Researcher: The target is methylated-DNA--protein-cysteine methyltransferase, a DNA repair protein from Bacilli, and the design is a 66-residue minibinder.

Target sequence, possibly a single domain: MDILYVDTLTYAQGNMYIIASDEGLVYIGTPNAPFEEVEVWAKKPFKGYRFEENKEKLQQYVKQLTAYFNKELTEFDVPIHVKGTPFQLAVWEALKELSYGTTTTYSDIAHRIGNPKAVRAVGSAIGANPILAIIPCHRVIGKDGKLTGFRSGLAMKEFLLELERA

Starting binder: MDEYERALAEIDEILARFGDEVEQLPDSEEYQADLALIRAGQLDADVINDVARALYAELIEARRRQ

What is the site like?

Modeller: It includes the target's K44, P86, F87, Q88, V119, R120, A121, S124, A125 and A128 in helices, and T85, N115, K117 and A118 in loops. All the structures and outcomes I describe are computed predictions, plausible but unverified by measurement.

Researcher: Does D34P, in the binder's third helix, bring about stronger binding than the starting design, our first template?

Modeller: The template has no reliable placement on the target, so D34 has no contacts to assign. No, predicted binding weakens, and the mutant is also unplaced. Proline lacks a backbone amide hydrogen and may disturb the helix.

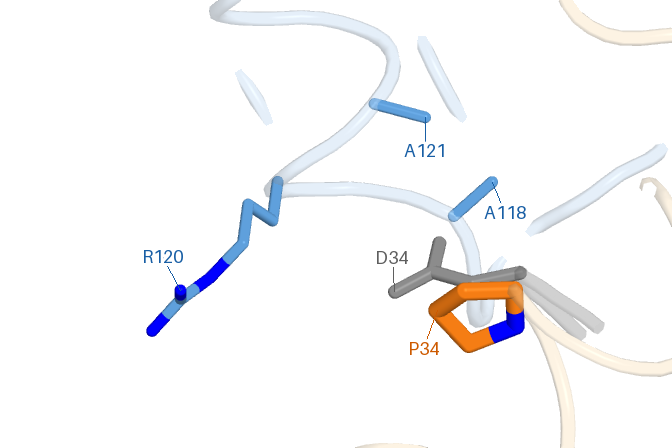
Binder substitution D34P beside target A118, R120 and A121, with the old side chain gray, the new one orange and target residues blue. These views use one predicted model apiece and draw its polar contacts as dashes; the text follows the consensus of the predictions, so the two can differ.

Researcher: Is binding lower or higher after Q42R, at a binder loop position with no established partner?

Modeller: Lower, in the prediction. A neutral amide becomes a longer, positive side chain, but the docking stays uncertain, so contacts cannot explain the loss.

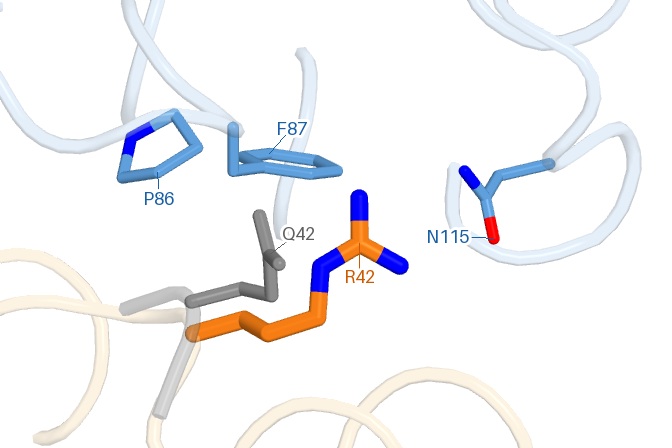
Q42R with target P86, F87 and N115.

Researcher: Rate Q42L together with D46L, in the fourth helix. Neither original residue has a defined contact.

Modeller: Harmful, most likely, as modelled. Both polar side chains become hydrophobic without the binder settling anywhere, and I cannot apportion the blame.

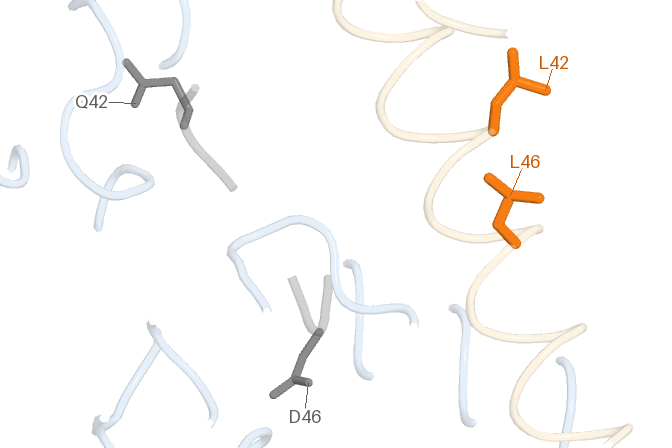
Q42L and D46L, with the old binder laid onto the new pose and no target residue near enough to draw.

Researcher: Does E29D, at another unplaced residue in the third helix, strengthen binding?

Modeller: No; predicted binding about matches the template's, so we keep the template. The shorter side chain retains its charge, and the placement remains unresolved.

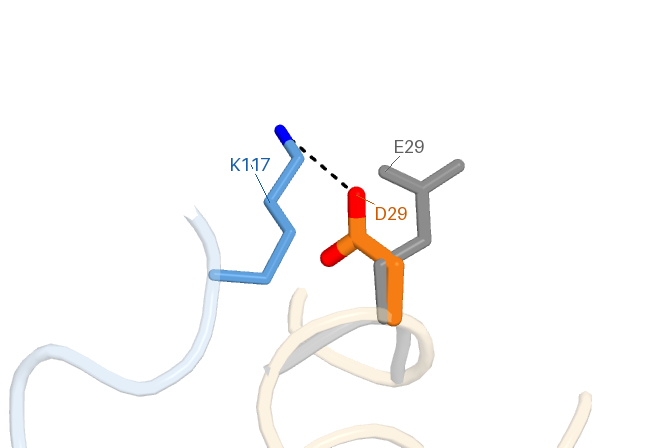
E29D with target K117.

Researcher: Its neighbour E30 also lacks a known partner. Is binding lower or higher after E30D?

Modeller: Lower, by the computation. Aspartate is less favorable in a helix than glutamate, but the same swap is tolerated next door, and without a dependable complex the cause stays open.

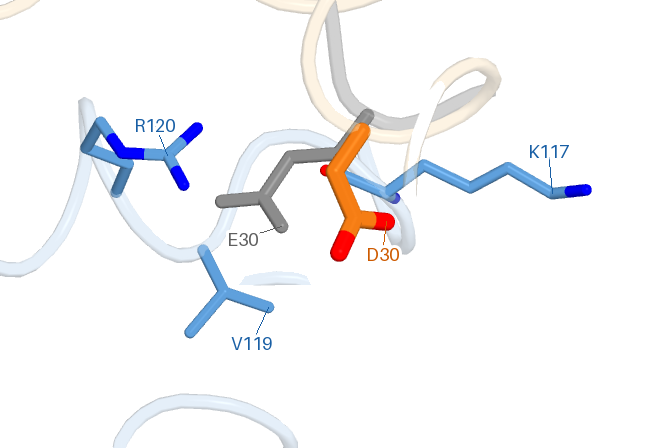
E30D with target K117, V119 and R120.

Researcher: Rate L43N, in the binder loop, where the leucine's contacts are undetermined.

Modeller: Probably harmful to predicted binding. A hydrophobic side chain gives way to a small polar one, and there is still no trustworthy interface to interpret.

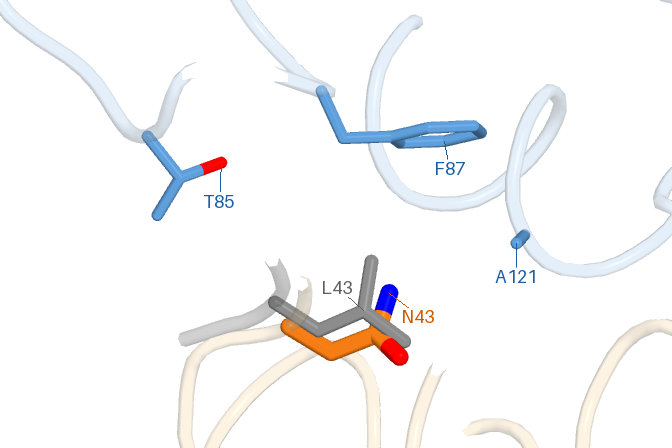
L43N with target T85, F87 and A121.

Researcher: V47, in the fourth helix, has no assignable contact either. Does V47D bring about stronger binding?

Modeller: Yes, stronger binding is predicted, and this mutant becomes the template. The binder now takes a definite position, with D47 hydrogen-bonded to target S124. A carboxylate can accept a bond from serine's hydroxyl, which valine cannot, and that may help fix the orientation.

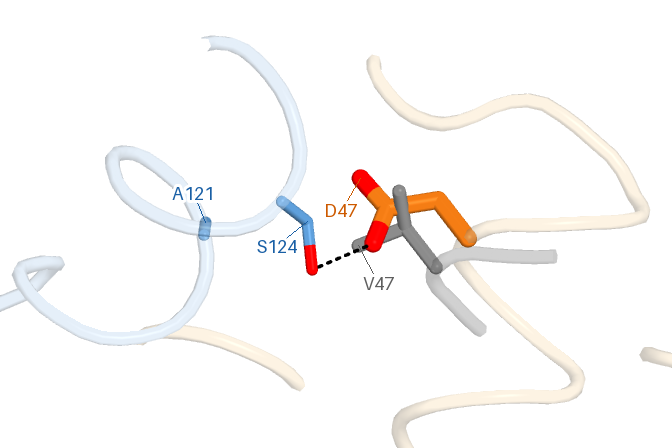
V47D with target A121 and S124.

Researcher: Is binding lower or higher after Q42F?

Modeller: In this template, binder Q42 makes a backbone hydrogen bond to target T85, rests against P86 and hydrogen-bonds to the backbone of F87. Predicted binding is far lower with phenylalanine, and the defined placement is lost. The ring cannot reproduce an amide's hydrogen bonding, which suggests that this spot needs a polar fit.

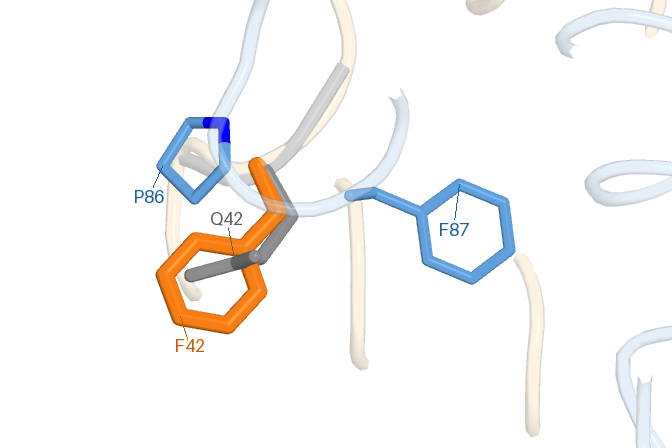
Q42F with target P86 and F87.

Researcher: Rate E30K combined with E58V, in the third and fourth helices.

Modeller: Binder E30 only grazes target K117 and R120, and E58 grazes R120. The pair is predicted to be very harmful, leaving no reliable docking. Removing acids and adding a lysine near positive target residues probably turns attraction toward repulsion, though the individual effects are not separated.

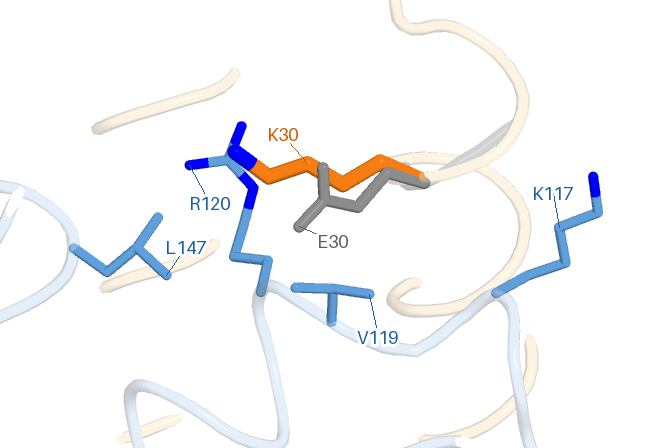
E30K, with the mutant laid onto the earlier design's pose, beside target K117, V119, R120 and L147.

Researcher: Does D50E, in the fourth helix, give stronger binding than the template?

Modeller: D50 just brushes target S124. Yes, computed binding strengthens, and E50 is carried forward. It forms a salt bridge with target R120, probably thanks to its extra reach. Binder D47 also gains a bridge to R120, while Y31 stops packing against that arginine and binder D44 loses its hydrogen bond to target Q88.

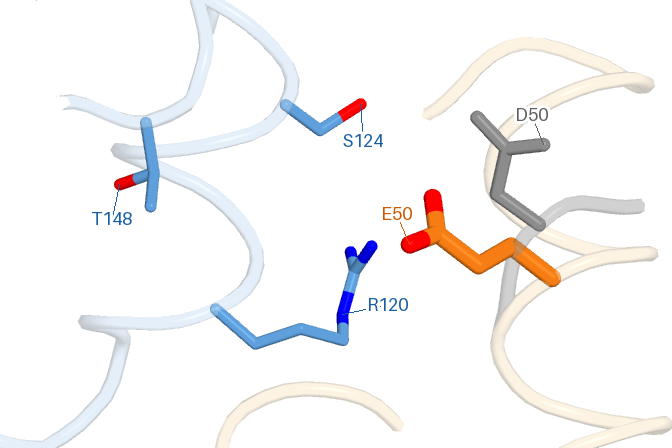
D50E with target R120, S124 and T148.

Researcher: Is binding lower or higher after E30A with E50S?

Modeller: E30 lightly touches target K117 and V119, while E50 holds that bridge to R120. Much lower, in the model. A30 only skims K117, S50 only skims R120, and D47's bridge goes too. Losing negative charge around the arginine is a plausible cause, but either substitution could contribute.

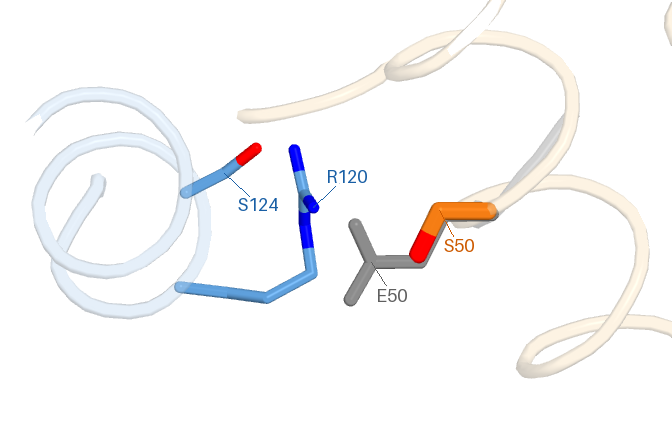
E50S with target R120 and S124.

Researcher: Rate A33E, in the third helix.

Modeller: A33 nestles against target K117 and A118. The change is expected to be very harmful. E33 keeps those contacts, reaches N115 and hydrogen-bonds to the K117 backbone. However, target R120 changes partners, engaging binder D27 and Y31 and losing its bridges to D47 and E50. The larger side chain may shift the binder, so added local contacts need not mean a better interface.

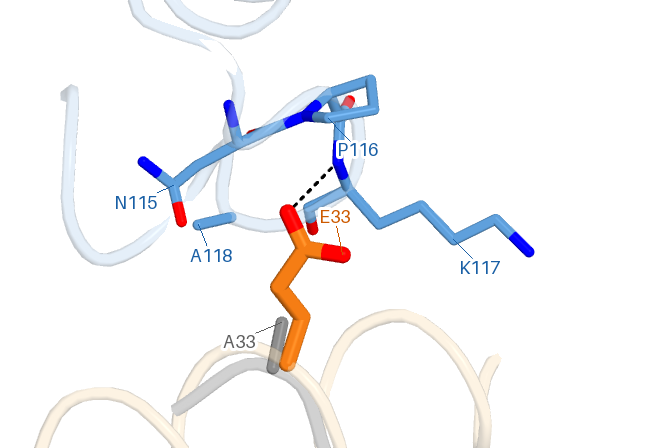
A33E with target N115, P116, K117 and A118.

Researcher: Does D44N, in the binder loop, strengthen binding?

Modeller: D44 makes only glancing contact with target T85 and Q88. No, modelled binding weakens. N44 lies against T85 and binder Y31 against target R120, but D47 and E50 lose their bridges to R120. The loop's charge may help position the adjoining helix.

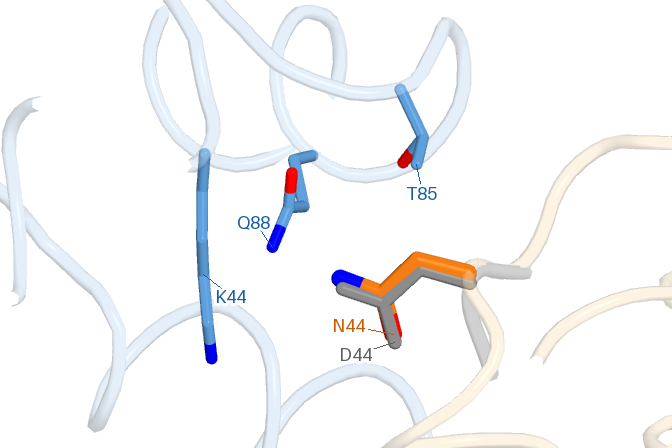
Binder D44N with target K44, T85 and Q88.

Researcher: Is binding lower or higher after A54M, in the fourth helix?

Modeller: A54 has no consistent contact with the target. Higher, the prediction says, and this is the new template. M54 packs against target R120, plausibly because a long, flexible, nonpolar side chain can lie along an arginine. Binder D27 gains a bridge to R120, and E30 packs against target K117 and V119. In exchange, binder E29 loses its packing on K117, D34 its bridge to R120, and Q42 its backbone bond to T85.

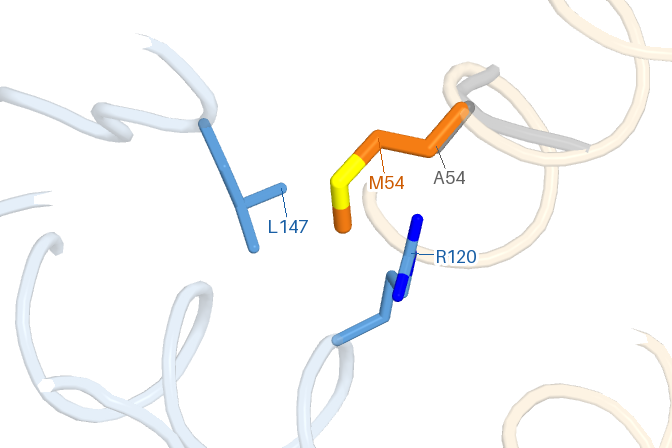
A54M, with the old binder laid onto the new pose, beside target R120 and L147.

Researcher: Rate Q24R, in the second helix, together with E58D.

Modeller: Q24 has no lasting target partner, and E58 now bridges to target R120. Beneficial, most likely, to predicted binding, and both are kept. R24 finds no steady partner either, D58 retains the bridge, and binder D27 adds packing against R120. The shorter acid may fit better, but the contacts do not show which substitution matters.

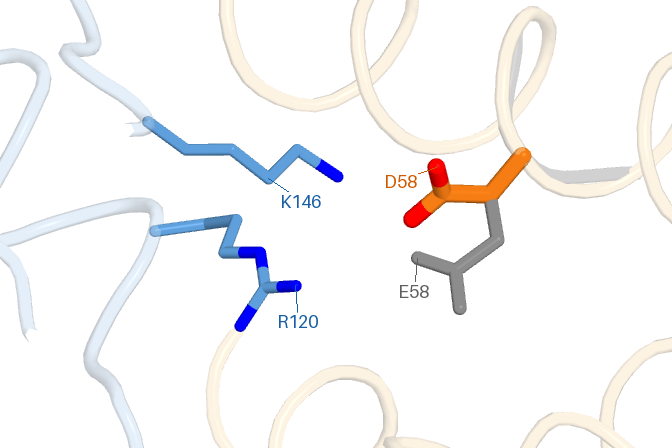
E58D with target R120 and K146.

Researcher: Does A33E with D34S bring about stronger binding?

Modeller: A33 still sits against target K117 and A118. D34 packs against A118 and R120 and hydrogen-bonds to the backbone of R120 and A121. No, predicted binding weakens greatly. E33 keeps alanine's partners, but S34 scarcely reaches R120 and A121, and binder D27 loses its packing on R120. Since A33E alone does badly in an earlier template, the lost bonds at 34 need not be the cause.

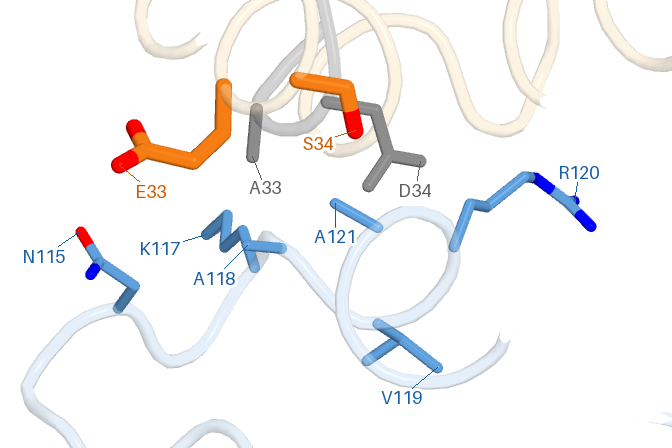
D34S and A33E with target N115, K117, A118, V119, R120 and A121.

Researcher: Is binding lower or higher after E30D with D34F?

Modeller: E30 lies against target K117 and V119 and bridges to R120, and D34 has the contacts just described. Higher, as computed, and both are adopted. D30 keeps the bridge, packs against V119 and R120, and hydrogen-bonds to their backbone, while F34 has no stable target contact. Binder E29 regains K117 and Q42 regains its T85 bond and packs on P86, though L43 leaves target A121.

D30 seems to take over backbone bonding from D34. E30D alone is unfavorable in the starting design, so its value may depend on its surroundings, and neither substitution can take sole credit.

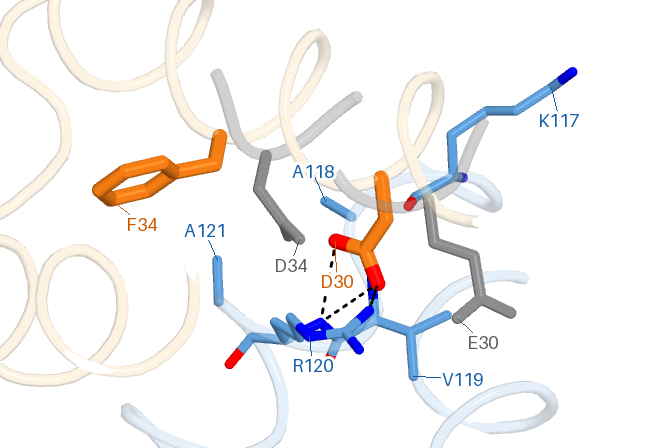
E30D and D34F with target K117, A118, V119, R120 and A121.

Researcher: Which design is best overall?

Modeller: That mutant, carrying Q24R, E30D, D34F, V47D, D50E, A54M and E58D. It is predicted to bind far better than the start, with a confidently modelled interface.

Final binder: MDEYERALAEIDEILARFGDEVERLPDSEDYQAFLALIRAGQLDADDINEVARMLYADLIEARRRQ

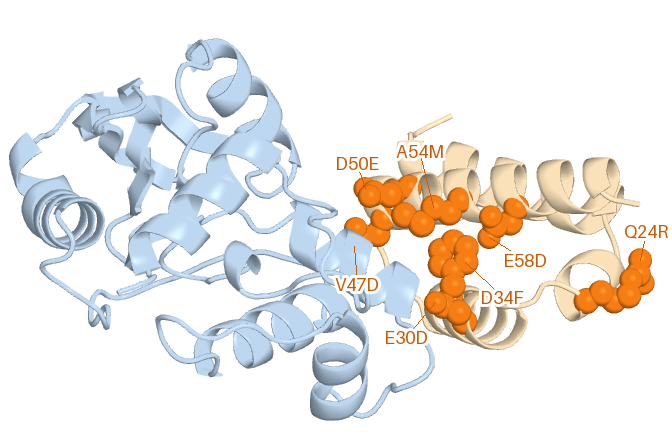
The whole final complex, with the target pale blue, the binder pale orange and side chains that differ from the start as orange spheres.

Researcher: What does this target want from a binder?

Modeller: Chiefly, the predictions favor surrounding target R120 with acids and packing groups. Binder D27, D30 and D58 supply salt bridges, Y31 hydrogen-bonds and packs, and V51 and M54 offer nonpolar surface. D30 also holds the backbone of target V119 and R120. Nearby, binder E29 pairs with target K117, and a small A33 fits against K117 and A118.

They also favor acids at binder positions 47 and 50. In the final complex, D47 hydrogen-bonds to target Q88 and S124 and E50 packs against S124, neither retaining its earlier bridge to R120. Along target T85 to Q88, the binder loop offers glutamine at 42 for hydrogen bonding, leucine at 43 against F87 and aspartate at 44 toward Q88, while binder D46 pairs with target K44.

The predictions argue against replacing Q42 with arginine or phenylalanine, putting asparagine at 43 or 44, enlarging A33 to glutamate, placing proline at 34, or stripping acids from the face that meets target K117 and R120.